# Side-chain requirements for a nanobody against a plant E2 enzyme

A surface that mixes exposed hydrophobic groups with charges and amides poses a double problem: a binder must cover the former without leaving the latter short of water or a polar partner. The site considered here, on an E2 ubiquitin-conjugating enzyme from a flowering plant (Mesangiospermae), spread such a mixture across a helix, neighbouring strands and a loop. No experimental measurements were involved, and both structures and binding effects were computational predictions.

Target sequence: MSTPAKKRLMRDFKRLQQDPPAGISGAPYDSNIMLWNAVIFGPDDTPWDGGTFKMTLQFSEDYPNKPPRVHFVSRMFHPNIYADGSICLDILQNQWSPIYDVAAILTSIQSLLSDPNPNSPANSEAARLFSENKRDYNRKVREIVEQSWTAD

Starting nanobody sequence: EVQLVESGGGLVQPGGSLRLSCAASGFYFELYGMSWVRQAPGKGLEWVAVISFGRSKIDYVDSVKGRFTISRDNAKKSLYLQMNSLRAEDTAVYYCARPSPIFLSDSRLNLDVRGQGTLVTVSS

Here is the predicted structure of the unmutated complex.
């Protein structure tokens, strides 16, 4: 029997396939609609360009009333992304709204890559380089982009 | 385990008809677009037809338009290809396939699951 959370996730997946936002994609695991793989493609004209950053989303039966747990599987270097891949982003925490769907979540994370929030540092070295030494920041980001091509 | 199992191939004369079937298991079939692709002897893989999960979008390679009909039964987790007015150039191994839902592209050969295939031979 399909639960309300599962029905909403099936609708989210259908919407992603019918009207895919640029630079993001996601799909549930074959046998578990509550667990998803997703990819964020690095935005054009940024040091992230060319990157393919893999993530997982774990939903609860309270979705869409509660956000999913989201983390990068790919290694990341970003002011708002912790070493374990978890993400410091307000819509995944205290600014969550049931109106947000999977497309909105992934689109917001993509925007975060190119537009870090200086008030929510999760990686102090990345935050420091972003503000104080953009050349070294960009170099480290390009290394992360290259690593994304071979991570599994 | 995701599985796609094709059946219905065989030897048929030009002008004849065949109906291919594909049984799917191990995934939420009703949520995925599905396709048929084929490989003629000594040739590369060719996309033949695609059908969306809601059946609202159906498309074919030009060489089979008007002759082939793709359909699906989501309750039975089955995909079909009705092939009419068969020609010698339709001879190929036909594969049931699931296009990648993550790496979406205009390439209709970006497939994440493909069956073992069923041989269709059109010969006098």

Residues were numbered sequentially along each chain, not by an antibody convention. Every substitution was made in the nanobody and compared with the template, the best design up to that point.

## Tyr32→Trp

The binder bearing Tyr32→Trp was predicted to hold the target far less well than the template. This CDR1 tyrosine had rested against target Phe13, whereas the variant could not be placed reliably. The larger indole may not have fitted the available space.

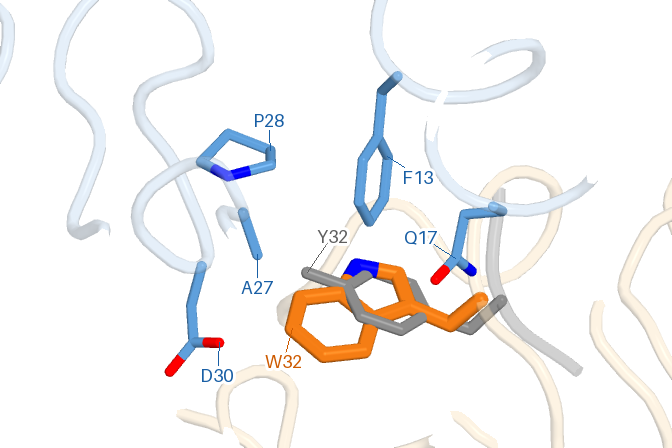
Tyr32→Trp near target Phe13, Gln17 and Asp30, with the old side chain gray, the new one orange and target residues blue. The close-ups each come from a single predicted structure, whose polar contacts are dashed; a bond that most other predictions lack is treated as absent in the text.

## Tyr28→Arg and Tyr32→Arg

With Tyr28→Arg and Tyr32→Arg, predicted affinity sank far below that of the template. Tyr28, also in CDR1, had lain against target Met10, Asp30, Ser31 and Ile33 and hydrogen-bonded to the Ile33 backbone. The variant had no dependable binding mode. Charged groups plausibly suited these partly hydrophobic surroundings poorly, although the two effects could not be separated.

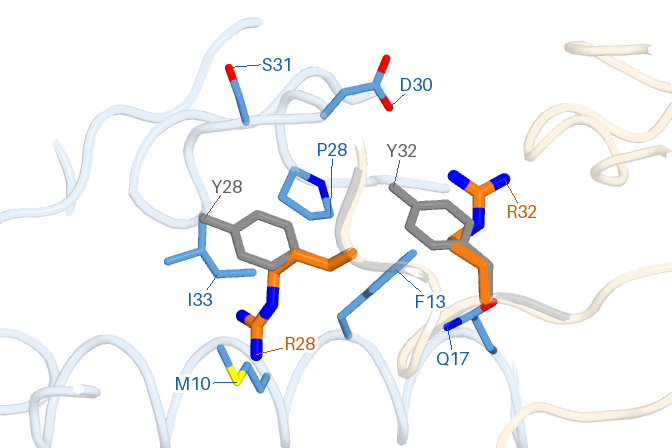
Tyr28→Arg and Tyr32→Arg laid onto the template's pose, near target Met10, Phe13, Asp30 and Ile33.

## Tyr28→Met

Computed affinity following Tyr28→Met turned out far lower. The binder's position became uncertain, leaving no new contacts to examine. Methionine lacks tyrosine's ring and hydroxyl, so a flexible hydrophobic chain seemed insufficient beside target Met10 and Ile33.

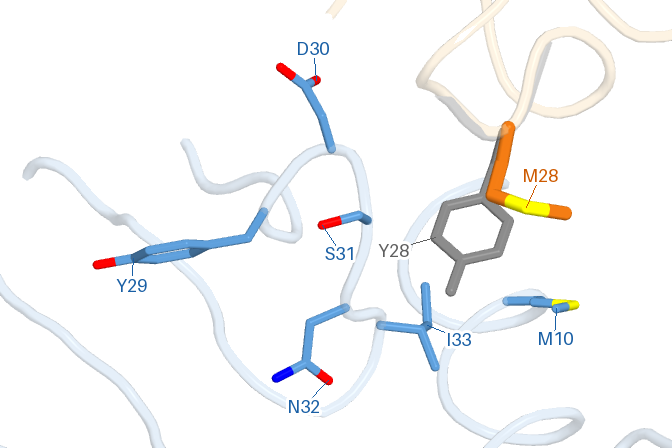
Tyr28→Met superimposed on the template's pose, near target Met10, Ser31 and Ile33.

## Tyr28→Leu and Phe53→Leu

The predicted binding outlook for Tyr28→Leu with Phe53→Leu was negative. In CDR2, Phe53 had covered Lys14, Gln17 and Gln18 of the target helix. Neither leucine could be assigned trustworthy contacts. Removing two flat aromatic faces may have reduced packing, but the share due to each remained unknown.

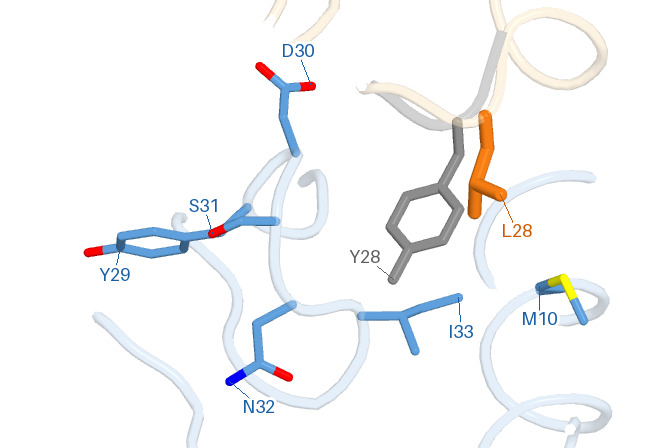
Tyr28→Leu beside target Met10, Asp30 and Ile33.

## Tyr28→Phe

Once Tyr28→Phe was made, recognition of the target was expected to deteriorate. Phenylalanine retained the ring but lacked a hydroxyl to offer the backbone of target Ile33, and no convincing complex emerged. The loss was milder than with methionine, suggesting that both ring and hydroxyl contributed.

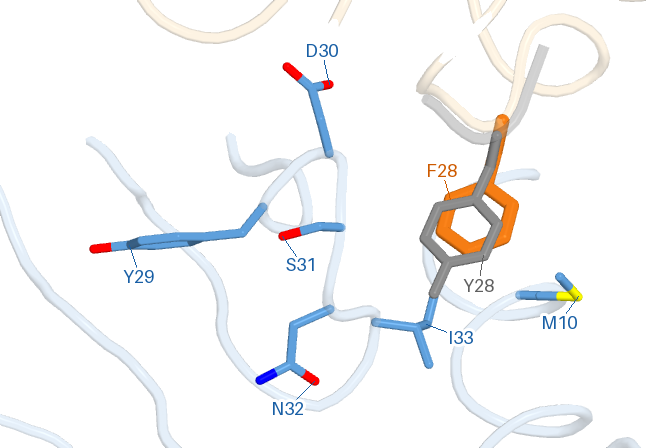
Tyr28→Phe beside target Met10, Ser31 and Ile33.

## Tyr28→Ala

The nanobody carrying Tyr28→Ala was modelled as binding far more weakly than the template. Its orientation was unresolved, but a methyl group presumably could not span the target helix and loop as tyrosine had.

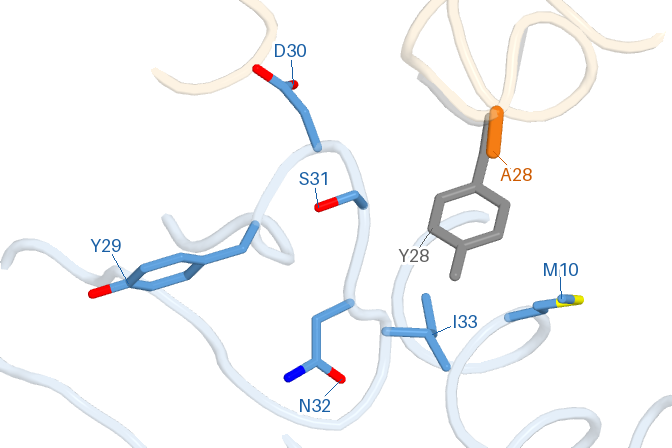
Tyr28→Ala laid onto the template's pose, near target Met10, Asp30 and Ile33.

## Tyr28→Pro and Tyr32→Ala

Combining Tyr28→Pro with Tyr32→Ala dropped the expected affinity far below the template's. The rings that had met target Met10, Ile33 and Phe13 were gone, and no reliable arrangement replaced theirs. Proline may also have distorted CDR1.

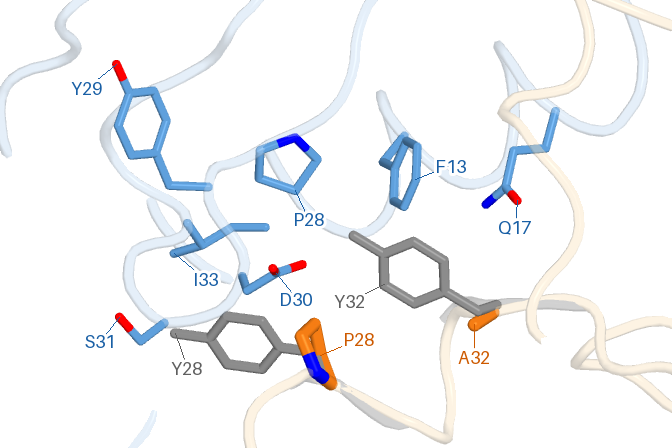
Tyr28→Pro and Tyr32→Ala superimposed on the template's pose, near target Phe13, Asp30 and Ile33.

## Phe27→Tyr and Arg98→Lys

After Phe27→Tyr and Arg98→Lys, modelled affinity proved far lower. Both original residues had engaged target Asp30, Phe27 of CDR1 by packing and Arg98 of CDR3 through a salt bridge. The variant's contacts were indeterminate. Lysine may have failed to reproduce arginine's reach and geometry, or the added hydroxyl may have been poorly accommodated. The starting design remained the template.

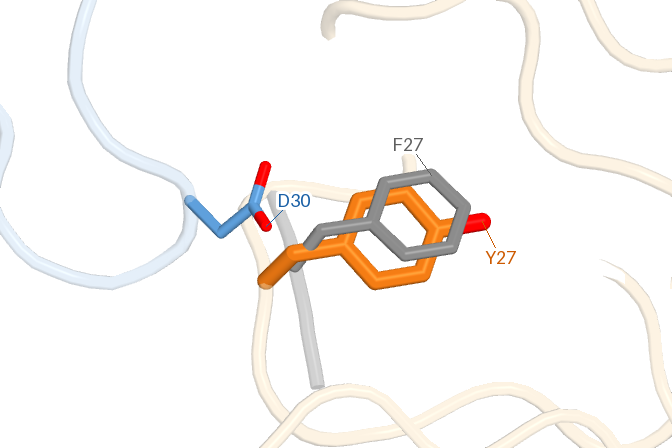
Phe27→Tyr beside target Asp30.

## Pro99→Ile and Phe103→Ile

For Pro99→Ile with Phe103→Ile, both in CDR3, the computed binding outlook was positive. Position 99 had no persistent target contact before or after. Phe103 had touched target Phe41; Ile103 kept that contact, lay against target Ser25 and hydrogen-bonded to it through its own backbone. Meanwhile, binder Ile102 lost its backbone hydrogen bond to Ser25, and binder Tyr28 its contact with target Asp30. The loop appeared to have resettled along the strand, an effect attributable to either substitution or both. The pair was carried forward.

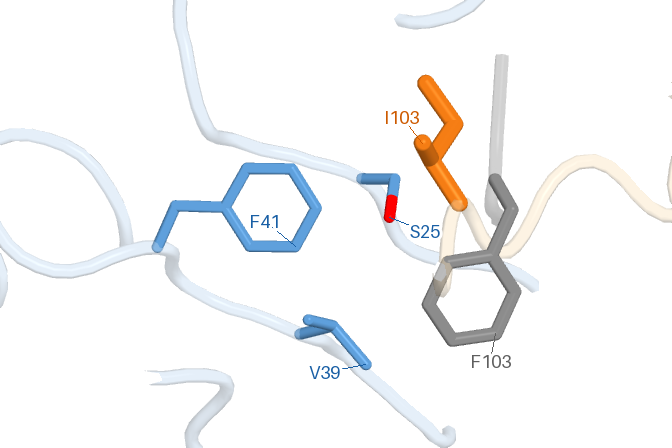
Phe103→Ile beside target Ser25, Val39 and Phe41.

## Ile103→Ser and Leu104→Ser

With Ile103→Ser and Leu104→Ser in CDR3, recognition was predicted to worsen. Ser103 kept the backbone hydrogen bond to target Ser25 and the contact with Phe41, but no longer packed against Ser25. Leu104 had grazed target Val39, Phe41, Thr52 and Lys54, whereas Ser104 brushed only Phe41. Reduced nonpolar coverage of the strands was a likely cause.

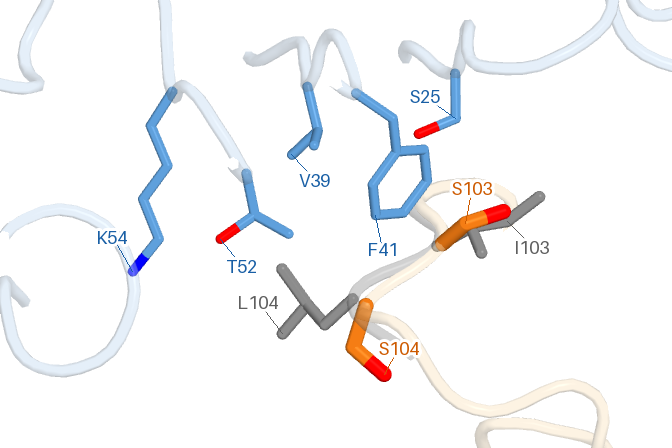
Ile103→Ser and Leu104→Ser near target Ser25, Val39, Phe41, Thr52 and Lys54.

## Pro101→Gln

The binder with Pro101→Gln was predicted to grip the target less well than the template. This CDR3 proline had contacted target Phe13, Gln17 and Ala27. Glutamine kept the first two and hydrogen-bonded to Gln17, but lost Ala27. Binder Tyr28 also regained a hydrogen bond to the target Ile33 backbone. The added bonds apparently did not compensate for losing proline's compact fit or rigidity.

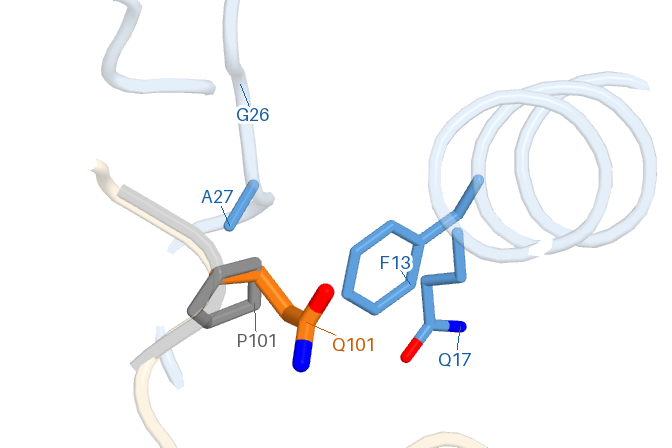
Pro101→Gln beside target Phe13, Gln17 and Ala27.

## Leu31→Ile

The computed affinity of the Leu31→Ile variant fell below that of the template. In CDR1, isoleucine preserved leucine's contacts with target Phe13 and Lys14 and its backbone hydrogen bond to Gln17, and also reached Met10. Elsewhere, however, binder Ile103 lost contact with target Phe41. Branching nearer the backbone may have shifted how the nanobody sat.

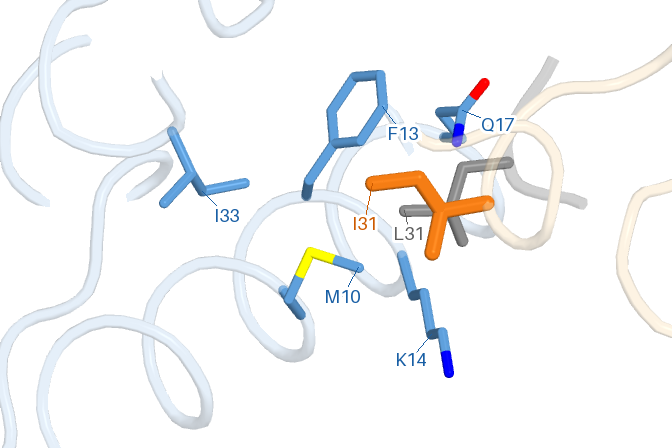
Leu31→Ile beside target Met10, Phe13, Lys14 and Gln17.

## Gly33→Glu

Predicted affinity following Gly33→Glu came out higher, and the variant became the template. Neither residue at this CDR1 position touched the target consistently, so contacts did not explain the gain. Replacing glycine might have restrained the loop.

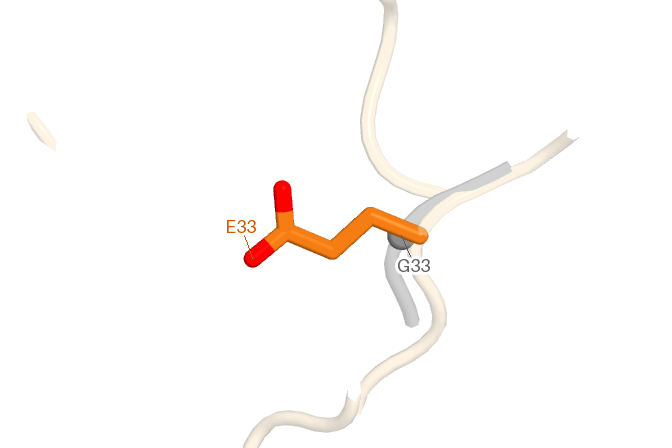
Gly33→Glu, with no target residue close enough to be drawn.

## Gly54→Asp

Gly54→Asp had a favorable predicted effect on binding. The CDR2 glycine had made no lasting target contact, whereas aspartate hydrogen-bonded to target Gln18. A carboxylate is a good acceptor for a glutamine amide, which plausibly accounted for the improvement. The substitution was retained.

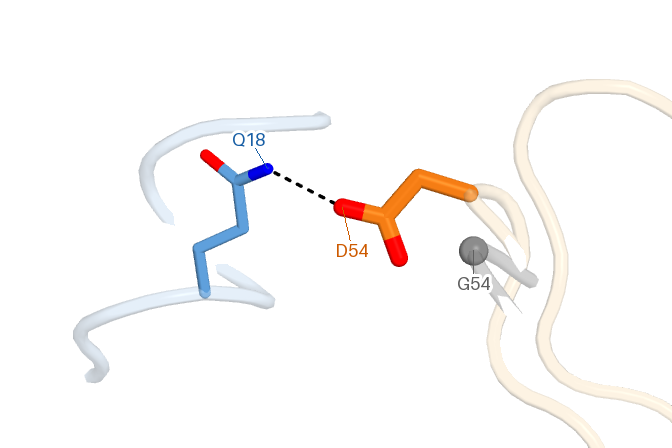
Gly54→Asp beside target Gln18.

## Glu33→Arg

When Glu33→Arg was introduced, recognition was expected to decline, and glutamate was kept. Both residues only skimmed target Gln17, leaving the difference unexplained by contacts. Since glutamate outranked both glycine and arginine, its charge or shape may have mattered beyond any restraint of CDR1.

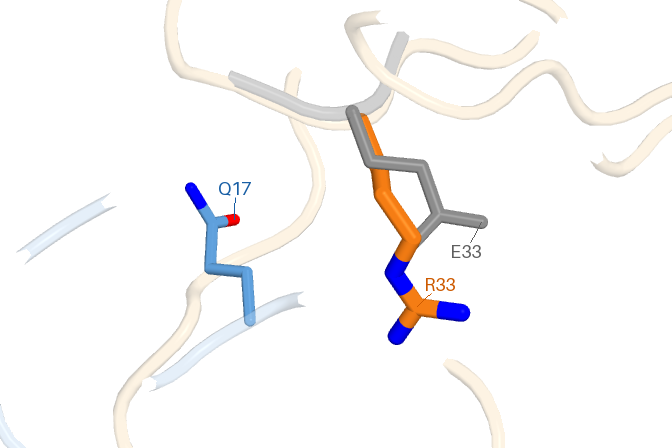
Glu33→Arg near target Gln17.

## The resulting design and the target's preferences

The best design carried Gly33→Glu, Gly54→Asp, Pro99→Ile and Phe103→Ile. It was predicted to bind far better than the starting nanobody, although its interface was modelled with only moderate confidence.

Final nanobody sequence: EVQLVESGGGLVQPGGSLRLSCAASGFYFELYEMSWVRQAPGKGLEWVAVISFDRSKIDYVDSVKGRFTISRDNAKKSLYLQMNSLRAEDTAVYYCARISPIILSDSRLNLDVRGQGTLVTVSS

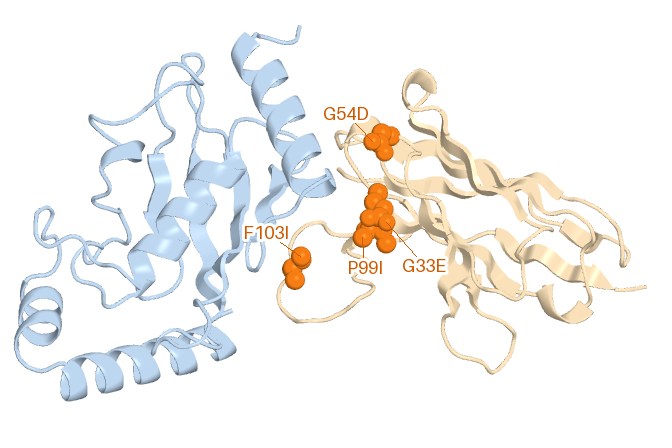
The final complex, with the target pale blue, the binder pale orange and side chains differing from the start as orange spheres.

Along the target helix and loop, the predictions favored tyrosine at binder position 28, against Met10 and Ile33, and at position 32, against Phe13. Tyr28's hydrogen bond was absent from the final model, making its packing the more consistent feature. Binder Leu31 and Phe53 covered more of the helix, Asp54 supplied an acceptor for target Gln18, and Arg98 paired with target Asp30.

On the strands, the predictions favored compact or aliphatic CDR3 residues: Pro101, Ile102, Ile103 and Leu104, with a backbone hydrogen bond to target Ser25. Binder Glu33 was preferred despite lacking firm contacts. Positions 27, 53, 98, 99, 103 and 104 were varied only in pairs, and 102 not at all, so their individual requirements were less certain.

The predictions disfavored replacing either CDR1 tyrosine at positions 28 and 32, making the nonpolar stretch of CDR3 polar, and placing arginine at position 33. Even conservative exchanges such as Tyr28→Phe and Leu31→Ile lowered computed affinity, suggesting that this site required a particular side-chain shape as well as the appropriate chemical class.